Designing a minibinder against a Triparma UBC core domain-containing protein

The starting design is a 64-residue minibinder that lays two helices against a UBC core domain-containing protein from Triparma. Its structures and the effects of every edit are predictions, with no binding measurements behind them.

Target sequence: MSSPSLTLANLASEYKFLLTHCPTGVLLVPTPNPLIFTGSIFLRRGAYQNSIYKFRVELPEGYNGPGKFPEVYFEGVVPFNPMVRPSDGFLDVESGFYFWNEGEMKDKCYLVSLLTYVKKVFYIKRFGLERDSVEIGILGCQEIDRGYFANMEAARLFVQDREEYDRRLMENVRESQEKVYEDGGSWKFFSRRGVEVKDLIKEGAKGDEILEVVKVCKKD

Starting design: MSELDLKIKDIEPNIKDLKEEVEELEEELENSDNVEADEFEISFLEKAIEYWERRLKKLKEMKQ

A model of the two together, with the target as the first chain:
């Protein structure tokens, strides 16, 4: 059933804008279903430095209308992060993204804004977890309810055992590299040159070399 | 400490973190492979900073 509120022209326009404005390290590839995209993200710095994650974006029917929020699911290796549900890789977009797209940012550049938020999640330094008495925290540029994280165990470790939180995060990063070629969806990361991304990372490959491998996969 | 004081205490370091992130991205522009994408990301963060600065100003005015 086609979406009455979304046309191929509007979505093609958003995707065309991504060709020049997609966040660095992020790829998004269409599927035969025009409401579903697959993507990958490579993090060059921060706590998730050198990780690579795969994800799926599902646009609702009526996308870009009021209350029609896209869904993002990480696939294969799920990031260890308070905003990402460990059971199925669901990213909490509604809590974290709504402010970014509220008002002035809900126009035709919506996919770019969503991907910018997806990337930003990996660089959040504070989850609003340092306070004792306030029910609402600030997460990057968002207000959130302190009692509701997609991954409550990650949130708890962040506060109560930061050393274990960091250890679990580093193990998760390593796993993302080691399992990059496992089928976590419709994505394939095999280089046409036979080069494996995890080996490039282990050998100290620069970010632009890794991005070039990821860009080659973008055409699939 | 009042509820307004707690909200202000949360917002100020968040603005500082956002400004530091903008500075890091601006430094990377010199070696950017895609200046347009990096400039868009910076603009996105600057709008977030403006939003929180306006919010902070209102909260401080309410505190009197």
């Amino acid at each position: 059933m086609s979406s009455p509120s979304l046309t191929l022209a509007n979505l093609a326009s958003e995707y065309k804008f991504l060709l020049t404005h997609c966040p660095t390290g992020v790829l998004l590839v269409p599927t035969p279903n025009p409401l579903i995209f697959t993507g990958s993200i490579f993090l060059r710095r921060g706590a998730y430095q050198n990780s690579i994650y795969k994800f799926r974006v599902e646009l609702p029917e009526g996308y870009n209308g009021p209350g029609k929020f896209p869904e993002v699911y990480f696939e294969g290796v799920v990031p260890f992060n308070p905003m990402v549900r460990p059971s199925d890789g669901f990213l909490d977009v509604e809590s974290g993204f709504y402010f970014w797209n509220e008002g002035e940012m809900k126009d035709k550049c919506y996919l770019v804004s969503l991907l910018t938020y997806v990337k930003k999640v990996f660089y959040i330094k504070r989850f609003g977890l340092e306070r004792d008495s306030v029910e609402i925290g600030i997460l990057g540029c968002q207000e959130i309810d302190r009692g509701y994280f997609a991954n409550m165990e990650a949130a708890r470790l962040f506060v109560q055992d930061r050393e274990e939180y960091d250890r679990r995060l580093m193990e998760n990063v390593r796993e993302s590299q080691e399992k990059v070629y496992e089928d976590g969806g419709s994505w394939k990361f095999f280089s046409r040159r036979g080069v494996e991304v995890k080996d490039l990372i282990k050998e100290g490959a620069k970010g632009d070399e890794i991005l070039e491998v990821v860009k080659v996969c973008k055409k699939d | 400490m009042s509820e307004l004081d707690l909200k202000i205490k949360d917002i100020e370091p968040n603005i500082k973190d956002l400004k530091e992130e903008v500075e890091e991205l601006e430094e990377e522009l010199e070696n950017s492979d895609n200046v347009e994408a990096d400039e868009f990301e910076i603009s996105f963060l600057e709008k977030a900073i403006e939003y929180w600065e306006r919010r902070l100003k209102k909260l401080k005015e309410m505190k009197q």

Helix 1 is held largely by charge. Its D10, D17 and E21 form salt bridges with the target's R131, R126 and K120, respectively, while E24 and E28 both pair with the target's R45. Helix 2 makes more varied contacts: A37, F40 and F44 lie against a patch formed by the target's H21, V112, S113 and T116, and E41 and R55 pair with the target's K119 and E143. Each design below is compared with the baseline, meaning the best design so far.

1. What does R55F, late in helix 2, do to the starting design? The edit is predicted to be deleterious. R55 forms a salt bridge with the target's E143, which an uncharged phenyl ring cannot keep. The lost charge may matter, but the edited binder cannot be placed with confidence, so the ring's contacts are unknown. The baseline stays.

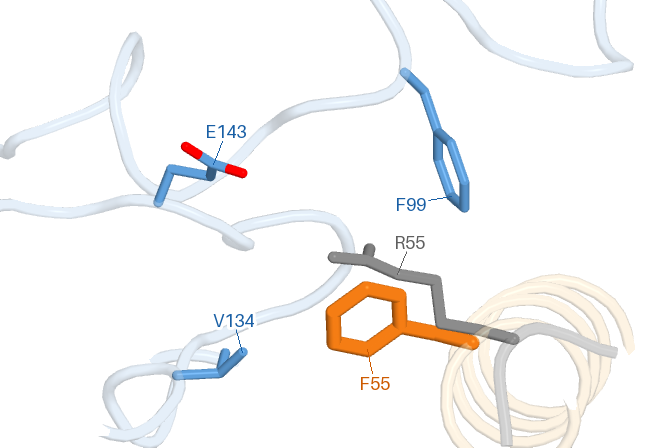
R55F near the target's F99, V134 and E143, with the old side chain in gray, the new one in orange and target residues in blue. These views use one predicted model apiece and draw its polar contacts as dashes; some don't hold up in repeat predictions, and the text doesn't count them.

2. How does the binder fare with E41D in helix 2? It is a poorer predicted binder, and the edit is dropped. E41 both lies against the target's K119 and pairs with its charge. Aspartate keeps the negative charge but is one carbon shorter, so reach may be the issue, though no reliable pose emerges to check this.

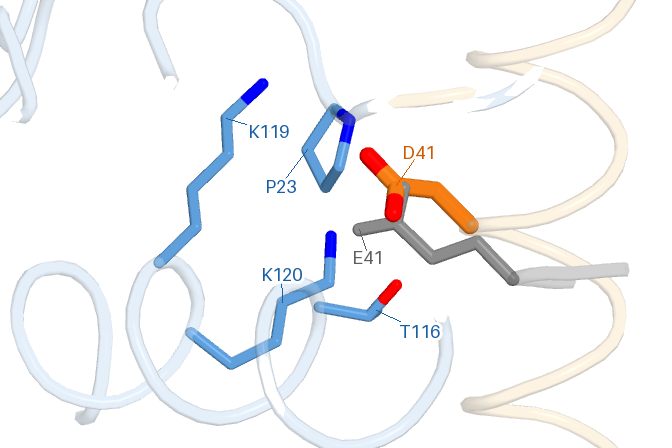
E41D with the target's P23, T116, K119 and K120.

3. What is the effect of I11F in helix 1? It is predicted to be neutral. I11 has no consistent contact with the target, so there is little at the interface to lose. The placement of the phenylalanine variant is uncertain, leaving no evidence that the larger side chain finds a partner. I11 remains.

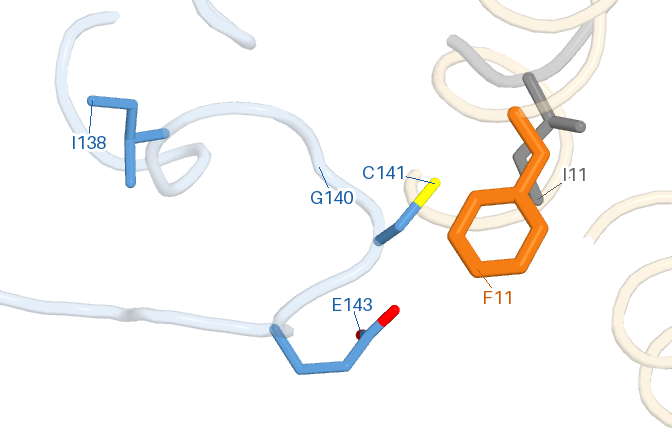
I11F with the target's I138, G140, C141 and E143.

4. What follows from F40V in helix 2? The result is a poorer predicted binder. F40 rests on the target's H21 and V112. Valine is also hydrophobic, but it is much smaller and less favorable in a helix, and it probably cannot cover the same surface. With no trustworthy pose for the variant, that remains an inference. F40 stays.

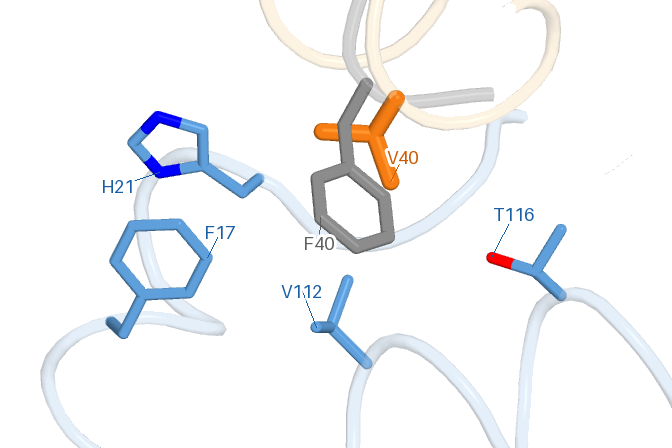
F40V with the target's F17, H21, V112 and T116.

5. How does P13S in helix 1 compare with the baseline? The prediction is neutral. P13 sits against the target's R126, whereas serine only grazes R126, G128 and E130, and the binder shifts position. Removing a proline usually eases helix formation, which might offset the looser contact. The edit is not carried forward.

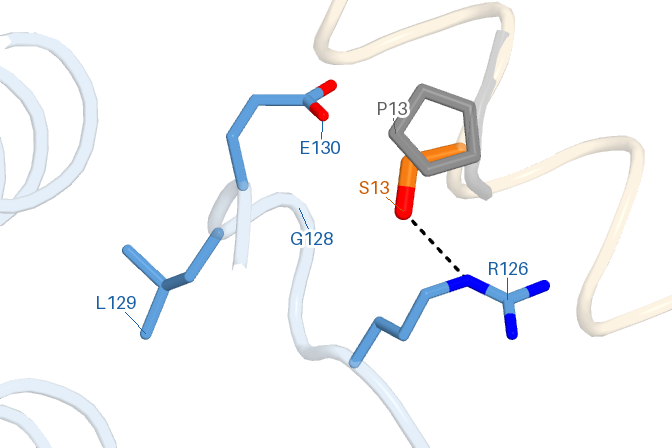
P13S with the target's R126, G128, L129 and E130, the old binder overlaid on the new pose.

6. What happens with A37K, early in helix 2? This edit is predicted to be deleterious, so alanine stays. The methyl group of A37 nestles against the target's H21. A long, charged lysine may not fit so close an approach, although the variant's binding arrangement is too uncertain to show a clash.

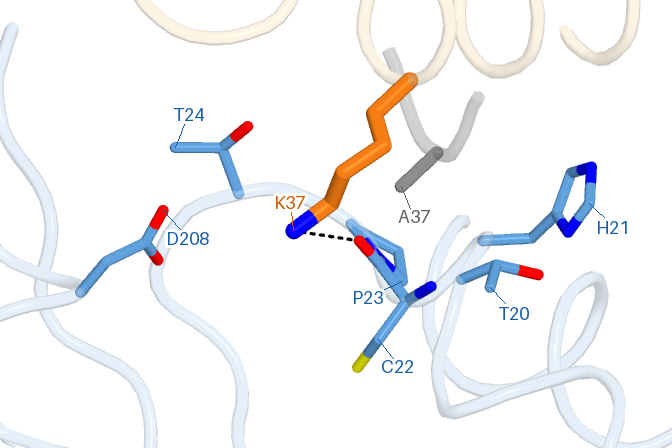
A37K with the target's T20, H21, C22, P23, T24 and D208.

7. What does E24Q do in helix 1? Its predicted effect is neutral. E24 forms a salt bridge with the target's R45, and glutamine, similar in size but uncharged, simply lies against that arginine. This particular charge pair therefore seems dispensable. The baseline is unchanged.

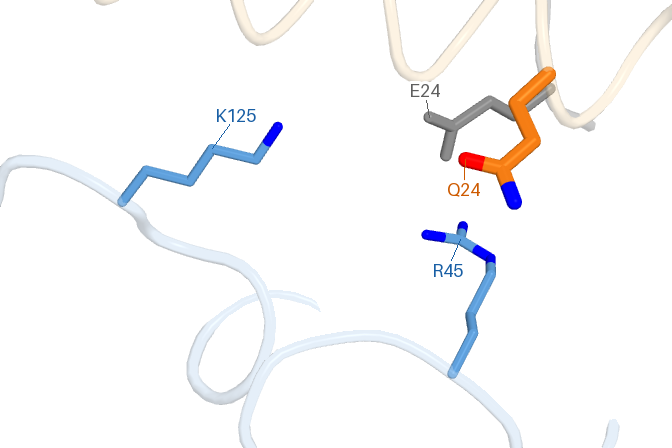
E24Q with the target's R45 and K125.

8. How does E36Y, near the start of helix 2, turn out? It is predicted to be neutral and is not adopted. E36 only brushes the target's T20 and H21, while tyrosine makes fuller contact with H21. An aromatic ring is a reasonable partner for histidine, but the contacts do not explain why it brings no gain.

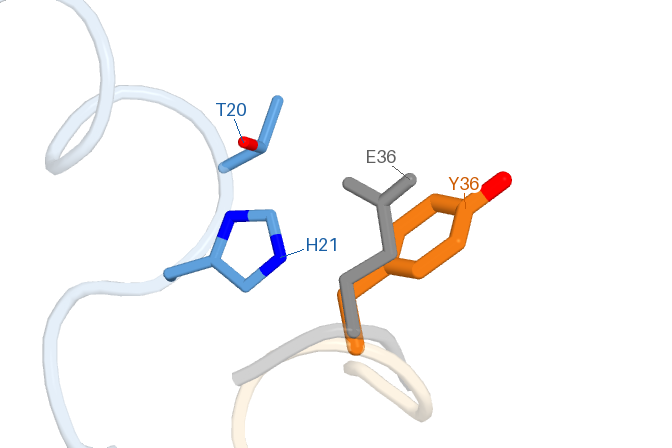
E36Y with the target's T20 and H21.

9. What comes of E24I in helix 1? This design is a better predicted binder and becomes the baseline. Isoleucine trades the salt bridge with the target's R45 for packing against it, which is plausible because arginine offers a carbon chain as well as a charge. Glutamine also packs there without a gain, so the more hydrophobic, branched side chain may be what helps. The binder also shifts: its E36 settles on the target's H21, and its D10 loses the salt bridge with the target's R131. The benefit may thus not be purely local.

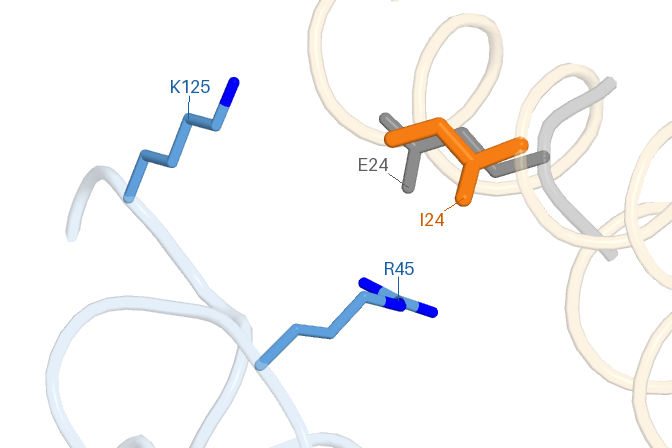
E24I with the target's R45 and K125.

10. With I24 in place, what does R55E do in helix 2? It gives a poorer predicted binder and is discarded. In this baseline R55 has no lasting target contact, and neither does the glutamate. Elsewhere, the binder's D17 loses contact with the target's K125. The contacts at position 55 do not explain the result, though both replacements tried there remove a positive charge that may suit nearby acidic target residues.

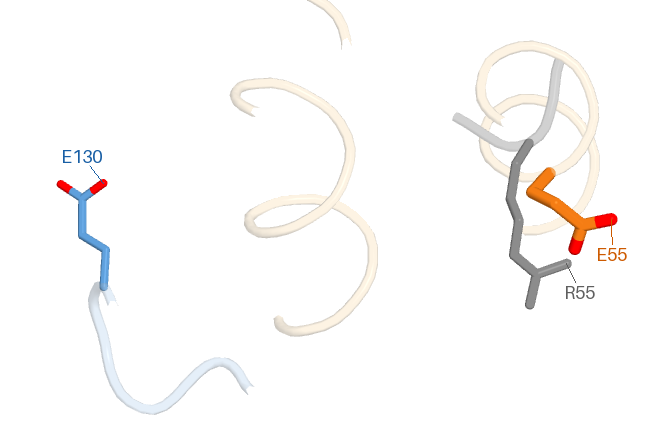
R55E with the target's E130.

11. How does the baseline respond to E21S in helix 1? The edit is predicted to be deleterious. In this baseline the binder's E21 pairs with the target's R45, and serine has neither the charge nor the length to do the same. Losing that bridge is a likely cause, although the variant settles into no dependable pose. E21 is retained.

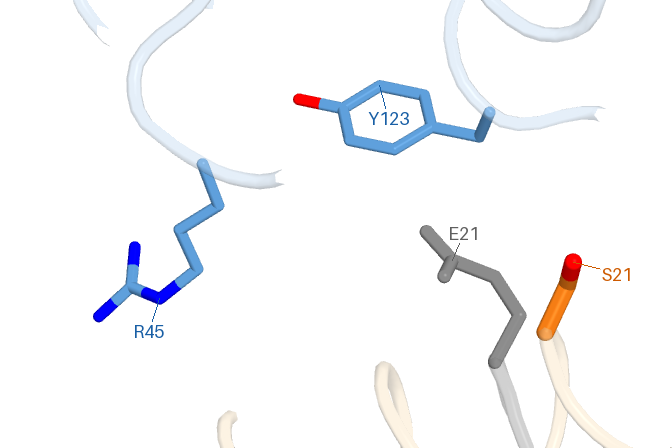
E21S with the target's R45 and Y123.

12. What is the result of D10E in helix 1? It is predicted to be beneficial, and the design becomes the baseline. D10 only skims the target's G128, whereas E10 forms a salt bridge with the target's R126. The extra carbon seems to bring the same charge within reach of a partner. The gain comes even though the binder's D17 and F40 lose their contacts with the target's K125 and F17, respectively.

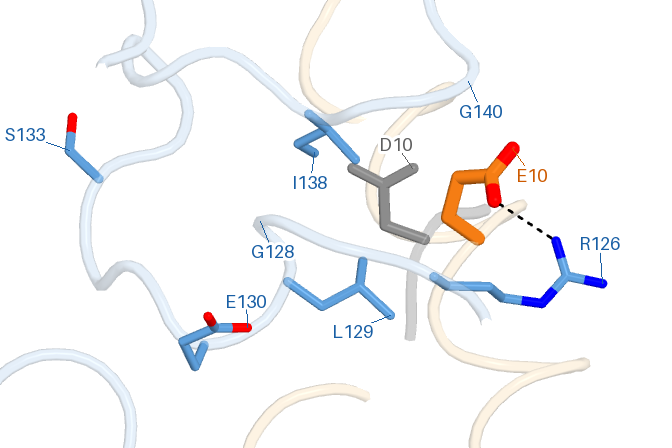
D10E with the target's R126, G128, L129, E130, S133, I138 and G140.

13. What do E3A and E10M, both in helix 1, do together? They make a poorer predicted binder, and neither is kept. Alanine removes the negative charge of E3 from beside the target's E143 but makes no stable contact itself. Methionine gives up the salt bridge with the target's R126 and lies against G128 and Y148 instead. The binder moves, and its D17 gains a hydrogen bond to the backbone of the target's K125. However, its K16 comes up against the like-charged target residue R126, its N14 and W52 leave the target's L129, and W52 also leaves the target's E130. The lost bridge is a plausible cause, but the two edits cannot be separated.

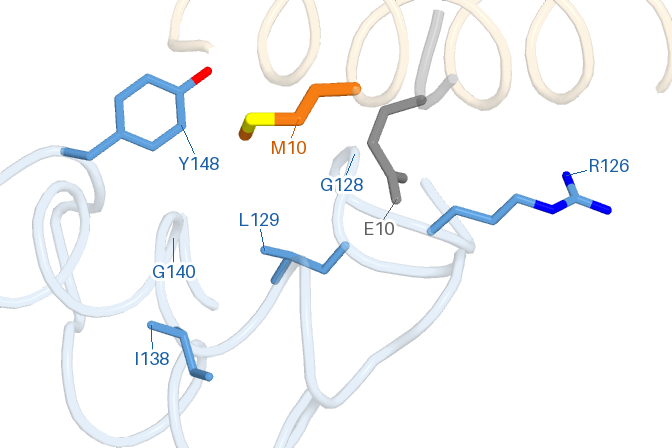
E10M with the target's R126, G128, L129, I138, G140 and Y148.

14. What does F44Y do in the middle of helix 2? The design is a better predicted binder and takes over as the baseline. F44 contacts the target's W100, S113, T116 and Y117. Tyrosine keeps S113, T116 and Y117 and exchanges W100 for F99, while the binder's F40 gains contact with the target's F17 and H21. A ring with a polar tip may suit this mix of aromatic and hydroxyl-bearing residues. No hydrogen bond from the new hydroxyl is evident, so better seating of the helix is a likelier explanation.

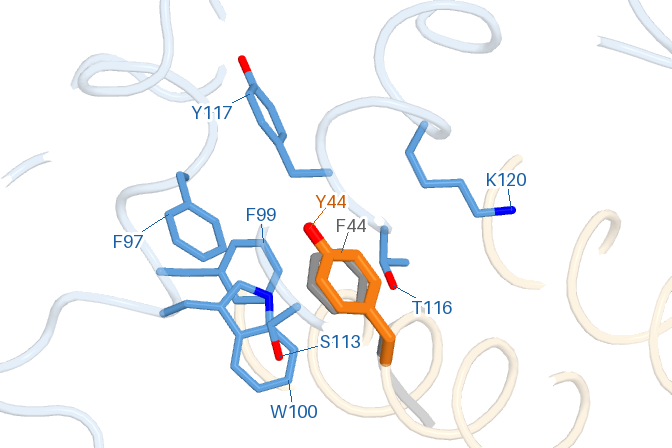
F44Y with the target's F97, F99, W100, S113, T116, Y117 and K120.

15. How do L45T and Y51H in helix 2 fare as a pair? Together they are predicted to be beneficial, and both enter the baseline. The binder's L45 lies against the target's K120, and threonine replaces that contact with a hydrogen bond, a natural match for a lysine. H51 rests on the target's Y98, as Y51 does, but with a smaller, more polar ring. Elsewhere, the binder's E3 gains contact with the target's V134, and its A48 loses contact with the target's F99. The hydrogen bond may contribute, but neither edit is tried alone, so the credit belongs to the pair.

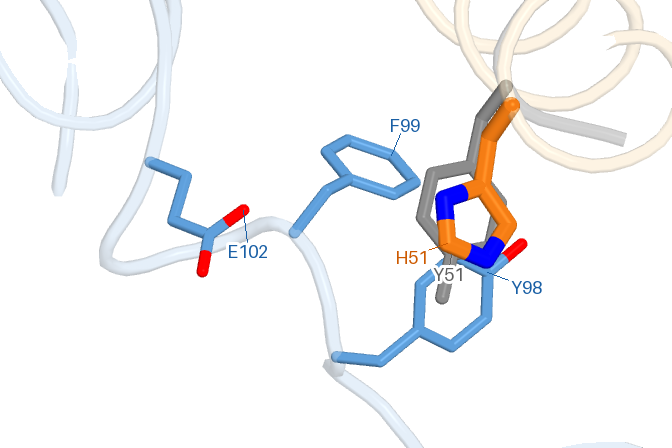
Y51H with the target's Y98, F99 and E102.

16. What is the effect of N14K in helix 1? It is predicted to be strongly deleterious and is not retained. N14 fits against the target's L129, while lysine makes only a glancing contact with G128. The binder also loses the contact of E3 with the target's V134, the hydrogen bond from K7 to the backbone of the target's R131, and the salt bridge from E10 to the target's R126. A long, positive side chain beside this arginine-bearing loop probably unsettles the early part of helix 1.

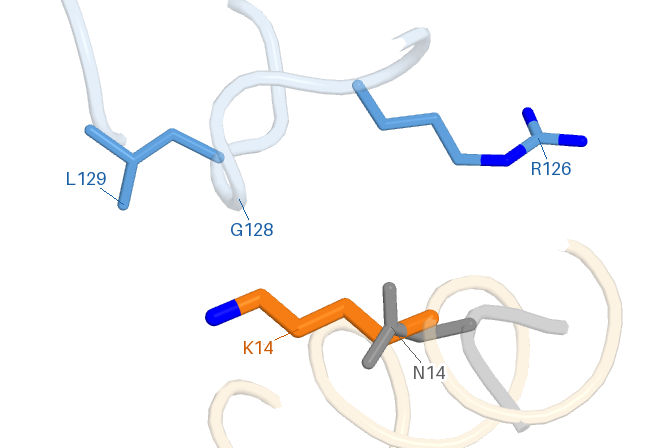
N14K with the target's R126, G128 and L129.

The best design overall is design 15, which carries D10E, E24I, F44Y, L45T and Y51H. It is a far better predicted binder than the starting design, and its interface is modelled with confidence.

Final design: MSELDLKIKEIEPNIKDLKEEVEILEEELENSDNVEADEFEISYTEKAIEHWERRLKKLKEMKQ

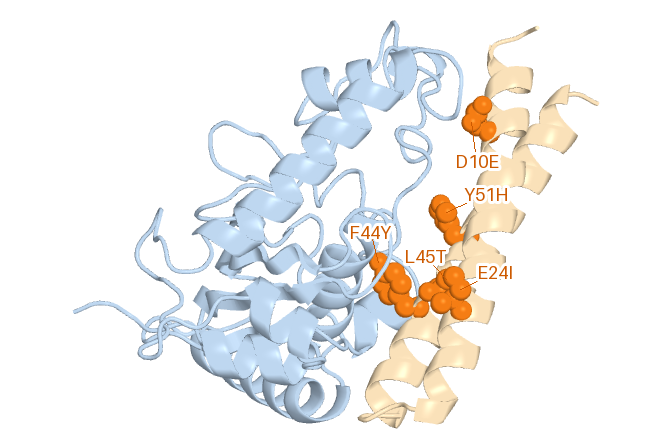
The whole final complex, with the target in pale blue, the binder in pale orange and the side chains that differ from the start as orange spheres.

The predictions favor a binder that meets this target's basic residues with acidic side chains of sufficient length. Glutamate is favored at position 10 for the target's R126, at 21 for its R45 and K120, and at 41 for its K119 and K120. The binder's D17 and E28 add bridges to the target's R126 and R45, though neither is tested by an edit. Position 24 is an exception, where isoleucine lying against the target's R45 is preferred to another acid.

On helix 2, the predictions favor a small residue at 37 against the target's H21, a large hydrophobic ring at 40 against its M105, C109 and V112, and tyrosine at 44 among its F97, F99, S113, T116, Y117 and K120. T45 and H51 are favored as a pair, facing the target's K120 and Y98. The binder's unedited W52 spans the target's Y98, L129 and E130. Arginine is preferred at 55, where it pairs with the target's D132 in the final model.

The changes to avoid, according to the predictions, are shortening the side chain at 21, 40 or 41, replacing R55 with phenylalanine or glutamate, combining E3A with E10M, and placing lysine at 37. Above all, they disfavor lysine at 14, where the compact, uncharged asparagine sits against the target's L129.